User: Which surface does this nanobody cover on its target, Trypanosoma actin-related protein 2/3 complex subunit 5?

Target: MSRMAPLLDKVENIPFPNLTFPHIRNIASELVTMGASDADIERELTSLTSQQQDTLMKVLYCCLEHDSKSSSTYFRWHAKLYALVGPGSITRVLTEKKV

Starting nanobody: EVQLVESGGGLVQAGGSLRLSCAASGFTISTYYGTWYRQAPGKEREWVAAISPGGYTLYADSVKGRFTISRDNSKNTVYLQMNSLKPEDTAVYYCNVENDRSSPYYQNYWGQGTQVTVSS

Co-folded model of the target and the binder:
Amino acid sequence: MSRMAPLLDKVENIPFPNLTFPHIRNIASELVTMGASDADIERELTSLTSQQQDTLMKVLYCCLEHDSKSSSTYFRWHAKLYALVGPGSITRVLTEKKV
Amino acid sequence: EVQLVESGGGLVQAGGSLRLSCAASGFTISTYYGTWYRQAPGKEREWVAAISPGGYTLYADSVKGRFTISRDNSKNTVYLQMNSLKPEDTAVYYCNVENDRSSPYYQNYWGQGTQVTVSS
């Protein structure tokens, strides 16, 4: 079972415009400390549900926006996630409405 | 000698264009992720644009639509095309390249930076 899955479940219902770095700090920490290879990232991503993958997409945008110093890690995960789920996931994230 | 060298910076009027180059020597860049960062005086270094080994790109919101990151593996170089430049883009621009995090072969190289100054 993915270590990230329960963390993603905690934030899945927060729309992207409302999502802040404190909401996802634990996920960001996991991404950075895991030190995952590209193959490890691919394995982790395929273990997630479609809902968890969409949640991770918005988390990664939040990380890229608010934590530039670790951007290479976040971009690596983002690129692999995009390859897996396609541009529709990005559209769903970027069109979520503030509440 | 292993080197990563940025070039193409300079002084340009607002609305103008510059093309930055990040040329690698002593190693092959084709399997590396490329990232451009910038740092303005008194500010923290910020992420600008990134490109994967397979050519997937992503941009910071402040530059989306104006900047294009690209790579040419035959020239061992990553580029940043900057169009519609604004005074707010004034910064030292740094290139970073990083390969897969497989433990004994992991490498993370930085260039020295190239100054971009946009006058109003």

Expert: It covers a mostly helical face, from target Leu64 to Tyr82, plus a neighboring patch at Asp38. The structures and binding effects described here are all computed, with no experimental measurement behind them. Numbering is sequential along each chain and follows no antibody scheme.

Binder Tyr33 in CDR1 and Ala50, Ser52, Tyr56 and Leu58 in CDR2 gather around target Phe75. CDR3 makes polar contacts with target Asp38, Ser72, Thr73 and Arg76, while the binder's framework residues Tyr37 and Trp47 meet the area around target Ser71.

User: What does Tyr56Met do to the binder?

Expert: It is expected to reduce affinity relative to the start. Tyr56 lies against target Phe75, His78, Ala79 and Tyr82 and hydrogen bonds to His78. Methionine is hydrophobic but has neither the flat ring nor the hydroxyl, which may explain the loss. The mutant cannot be placed reliably on the target, so its contacts are unknown, and tyrosine stays.

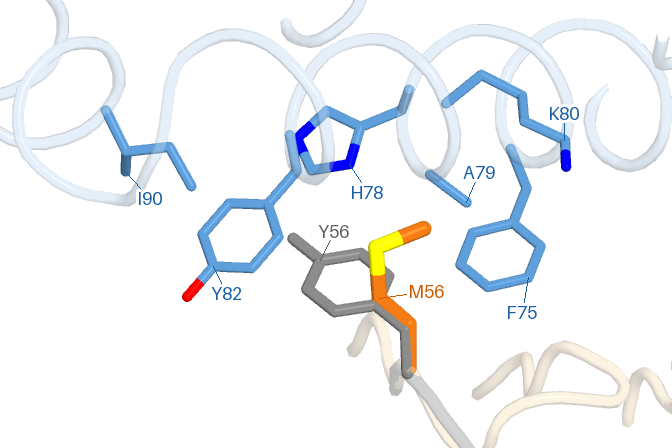
Tyr56Met laid onto the earlier pose, with the old side chain gray, the new one orange and target residues, including Phe75, His78 and Tyr82, blue. The close-ups each come from a single predicted structure, whose polar contacts are dashed; a bond that most other predictions lack is treated as absent in the text.

User: What about Gly54Asp?

Expert: Predicted affinity rises sharply, making this the best design so far. Neither glycine nor aspartate at this CDR2 position keeps up a contact with the target. Elsewhere, binder Asp61 is no longer close to the like charge of target Glu65, and binder Arg101 stops resting against target Arg76. Less repulsion could help, but these shifts do not clearly explain so large a gain. Asp54 is carried forward.

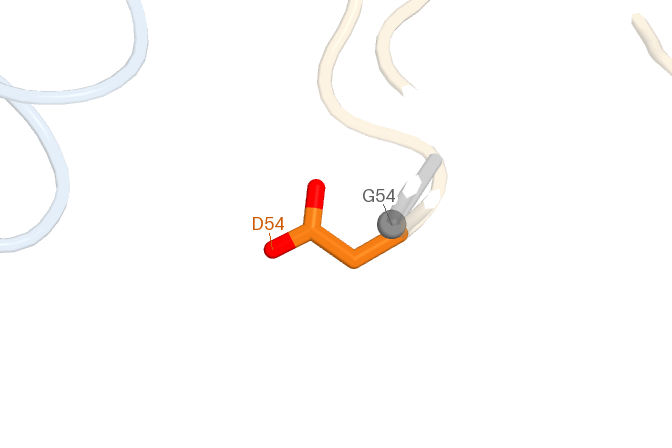
Gly54Asp, with no target residue near enough to be drawn.

User: And Asn99Ser on that background?

Expert: It is predicted to boost binding greatly. Both residues hydrogen bond to target Arg76 through the backbone, so the direct contact is unchanged, but binder Arg101 settles against Arg76 again. One inference is that a smaller side chain lets CDR3 fit the helix better. The best design so far now carries Gly54Asp+Asn99Ser.

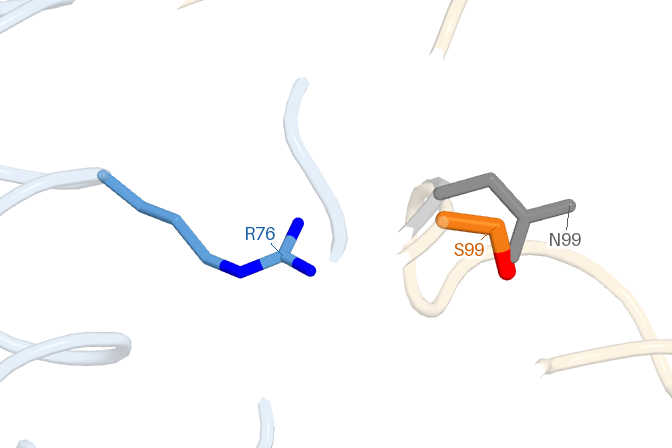
Asn99Ser beside target Arg76.

User: How does Asp100Arg compare with that?

Expert: It is computed to be highly unfavorable. In CDR3, Asp100 touches target Asp38 and hydrogen bonds to its backbone, despite their shared negative charge. Arginine would seem to offer attraction instead, yet no dependable binding arrangement emerges. The short aspartate's fit and hydrogen bond may matter more than the repulsion, and it is retained.

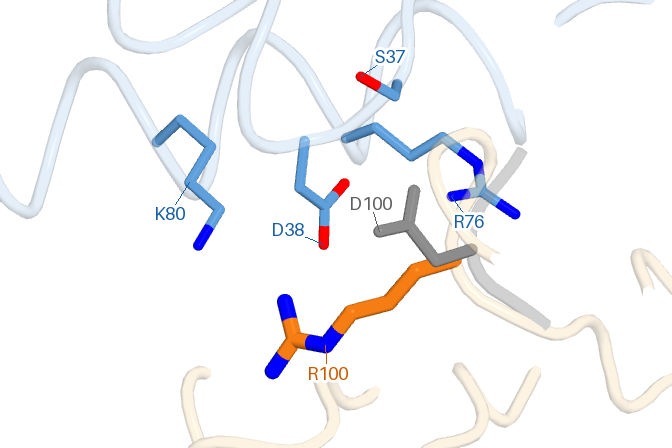
Asp100Arg overlaid on the earlier pose, with target Ser37, Asp38, Arg76 and Lys80.

User: What happens with Tyr33Phe?

Expert: Predicted affinity falls steeply. Tyr33 reaches from CDR1 to contact target Asp38, Phe75 and Arg76, forming a hydrogen bond with Asp38. Phenylalanine removes only the hydroxyl, which suggests that this bond is important, although the mutant's position on the target is too uncertain to confirm it. The mutation is dropped.

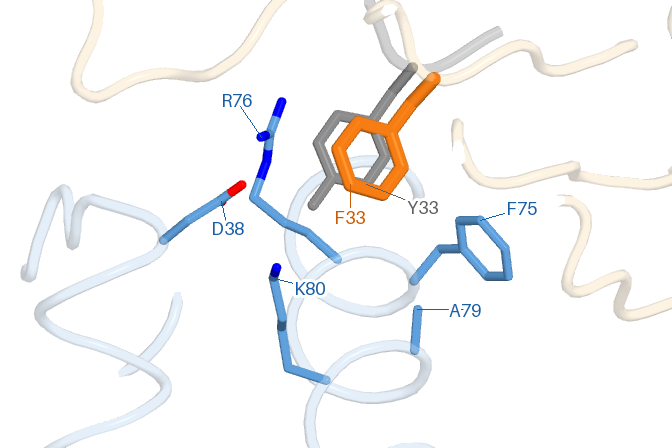
Tyr33Phe among target residues including Asp38, Phe75 and Arg76.

User: And Tyr33Arg?

Expert: This is predicted to be strongly deleterious against the best design so far. Arginine could in principle pair with target Asp38, but it gives up the ring that meets Phe75 and would bring positive charge near Arg76. No trustworthy complex is obtained. Together, the two mutants suggest that this site needs both ring and hydroxyl, so Tyr33 remains.

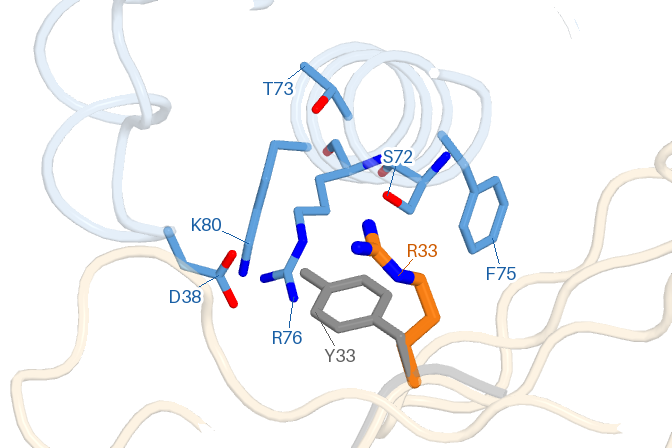
Tyr33Arg superimposed on the earlier pose, near target Asp38, Phe75 and Arg76.

User: What is the effect of Glu98Asp?

Expert: It is predicted to diminish binding. Glu98 in CDR3 forms a salt bridge with target Arg76 and a hydrogen bond with Ser72. Aspartate preserves the salt bridge but loses the hydrogen bond, and binder Arg101 no longer leans on Arg76. Being one methylene shorter, it probably cannot reach both partners. Glutamate is kept.

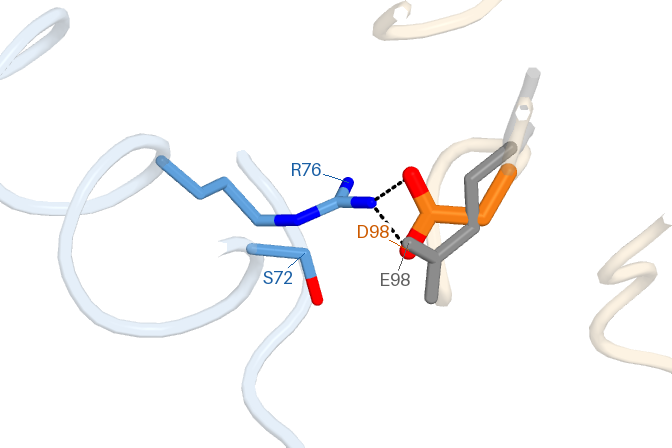
Glu98Asp with target Ser72 and Arg76.

User: How does Leu58Pro fare?

Expert: Affinity is expected to fall a long way. Leu58 in CDR2 supplies a nonpolar surface against target Phe75 and His78. Proline has less reach and no backbone NH, so it could both loosen that packing and distort the strand. The prediction leaves the mutant's placement unresolved, and the best design so far is unchanged.

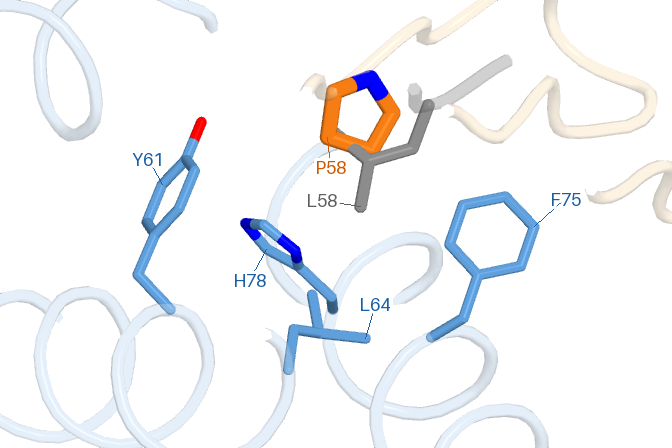
Leu58Pro with target Tyr61, Leu64, Phe75 and His78.

User: What does Ser99Glu do?

Expert: It is computed to be very unfavorable. The backbone hydrogen bond from Ser99 to target Arg76 disappears, and glutamate finds no lasting contact in return. Binder Arg101 also loses its hydrogen bond to target Thr73 and its packing against Arg76. The longer side chain seems to unsettle the loop, even though its charge complements Arg76. Serine stays.

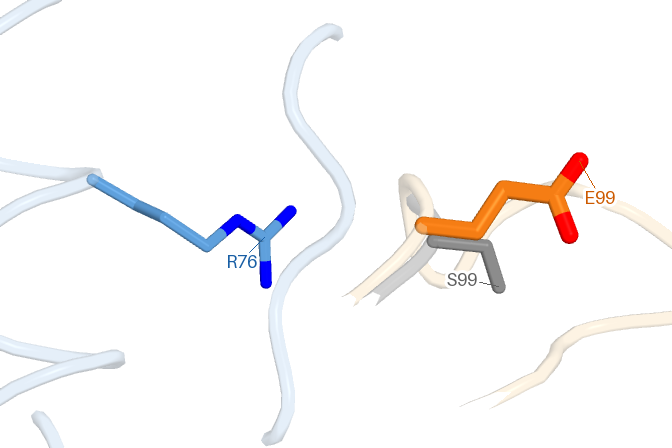
Ser99Glu next to target Arg76.

User: What about Asp100Tyr?

Expert: This mutation is expected to reduce affinity severely and is not kept. It removes the like charge beside target Asp38, but also the aspartate that fits there and bonds to the backbone. As with arginine, the complex cannot be modelled with confidence. Since a neutral and a positive replacement both fare poorly, added bulk or the lost hydrogen bond is a plausible common cause.

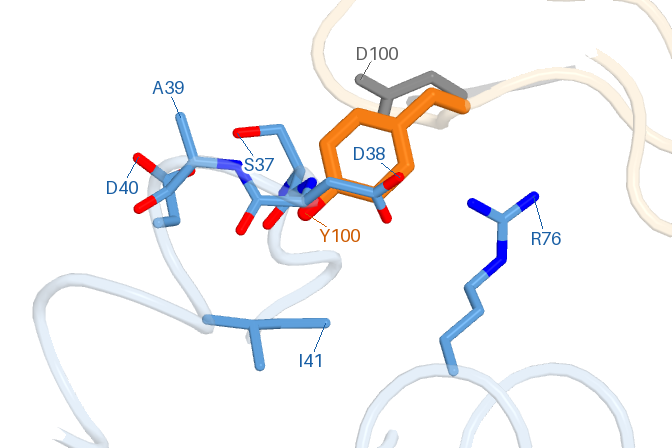
Asp100Tyr laid onto the earlier pose, with target Ser37 through Ile41 and Arg76.

User: And Ser52Met?

Expert: Predicted affinity falls markedly. The small Ser52 in CDR2 sits directly against target Phe75, where there may be no room for methionine, however well a hydrophobic chain usually suits an aromatic ring. Crowding is only an inference, because the mutant has no well-defined binding geometry. Ser52 is retained.

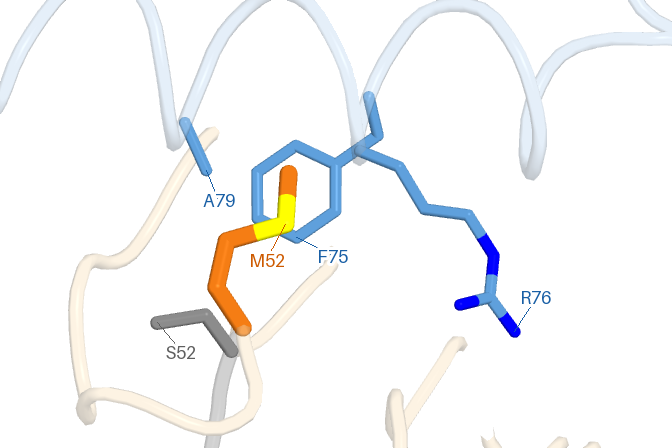
Ser52Met overlaid on the earlier pose, with target Phe75, Arg76 and Ala79.

User: What comes of Leu58Val?

Expert: It is predicted to be highly deleterious. Valine is still nonpolar, but it is shorter and branches closer to the backbone, so it may fall short of target Phe75 and His78, which leucine touches. Its own contacts cannot be established. Alongside proline, it suggests that leucine's length and shape matter, and leucine stays.

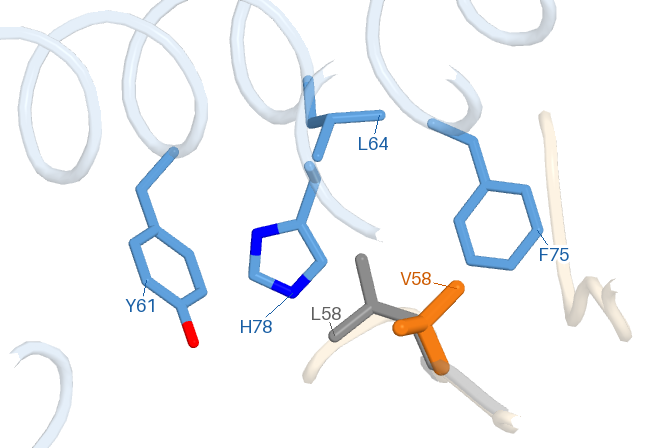
Leu58Val superimposed on the earlier pose, with target Tyr61, Leu64, Phe75 and His78.

User: How about Ala50Leu?

Expert: The mutation is predicted to diminish binding greatly. Ala50 in CDR2 already reaches target Phe75 with just a methyl group for a side chain. Leucine probably overfills that space, though the prediction offers no reliable arrangement in which to check. Alanine is kept.

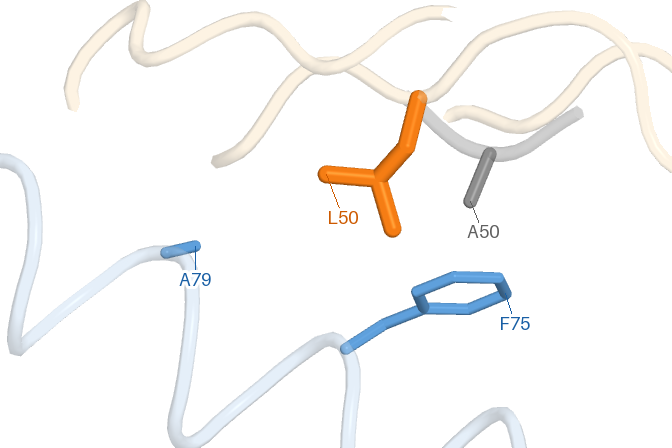
Ala50Leu with target Phe75 and Ala79.

User: What happens with Ser102Asp?

Expert: It is expected to enhance affinity, and it joins Gly54Asp+Asn99Ser in the best design so far. Serine and aspartate at this CDR3 position both only graze target Ser37, so the contacts do not explain the gain. An effect on loop shape or longer-range electrostatics is possible.

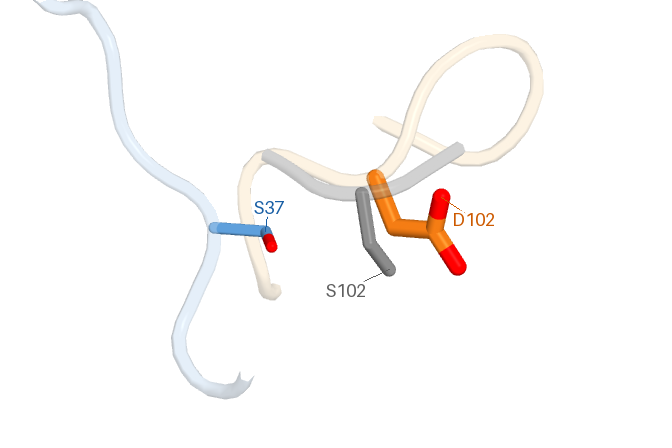
Ser102Asp beside target Ser37.

User: And Tyr56Lys on that design?

Expert: It is computed to be strongly unfavorable. A flexible, charged chain replaces the ring that covers target Phe75, His78, Ala79 and Tyr82, and where the mutant would sit is unclear. As with methionine, losing the aromatic surface and tyrosine's hydrogen bond to His78 is a likely cause, and burying a charge could add to the cost. Tyr56 remains.

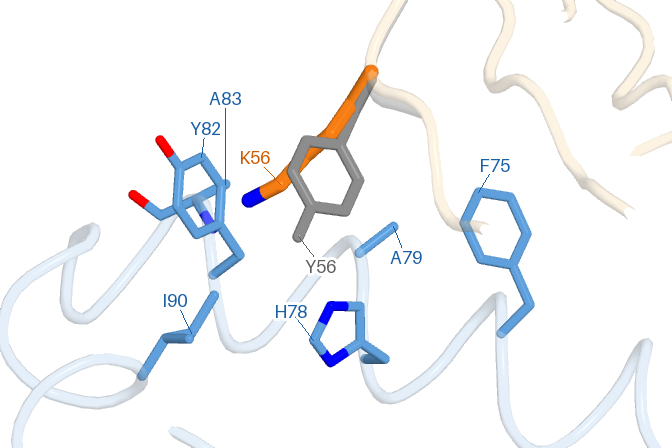
Tyr56Lys laid onto the earlier pose, near target Phe75, His78, Ala79 and Tyr82.

User: What is the effect of Ser99Arg?

Expert: Predicted affinity falls far below that of the best design so far, so serine is retained. With no convincing model of this complex, the fate of the backbone hydrogen bond to target Arg76 is unknown. Repulsion from Arg76 could contribute, but glutamate also does poorly and serine outperforms asparagine, so size is the more consistent explanation.

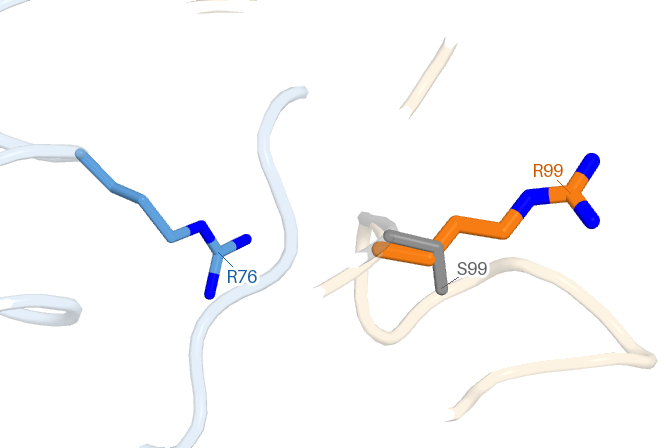
Ser99Arg next to target Arg76.

User: Which design is best overall?

Expert: It is Gly54Asp+Asn99Ser+Ser102Asp, with predicted affinity far above the start and a confidently modelled interface.

Final nanobody: EVQLVESGGGLVQAGGSLRLSCAASGFTISTYYGTWYRQAPGKEREWVAAISPDGYTLYADSVKGRFTISRDNSKNTVYLQMNSLKPEDTAVYYCNVESDRDSPYYQNYWGQGTQVTVSS

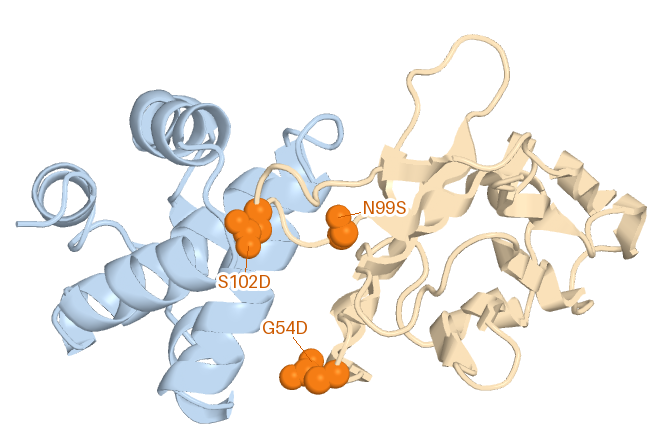
The whole final complex, with the target pale blue, the binder pale orange and the side chains of Gly54Asp+Asn99Ser+Ser102Asp as orange spheres.

User: What does this target want from a binder?

Expert: The predictions favor a close fit around target Phe75. That means tyrosines at binder positions 33 and 56, hydrogen bonding to target Asp38 and His78 respectively, leucine at 58, and small side chains at 50 and 52. In CDR3 they favor glutamate at 98 to span target Ser72 and Arg76, a small serine at 99, and aspartate at 100 against the backbone of target Asp38. Binder Tyr37, Trp47 and Arg101 also contribute contacts, though no mutant tests them.

Aspartate is predicted to be beneficial at binder positions 54 and 102, where there is little or no direct contact and the reason is uncertain. The predictions argue against replacing the tyrosine at 33 or 56, shortening 58 or 98, and adding bulk at 50, 52, 99 or 100, even when the new side chain's charge or hydrophobicity appears to match the target.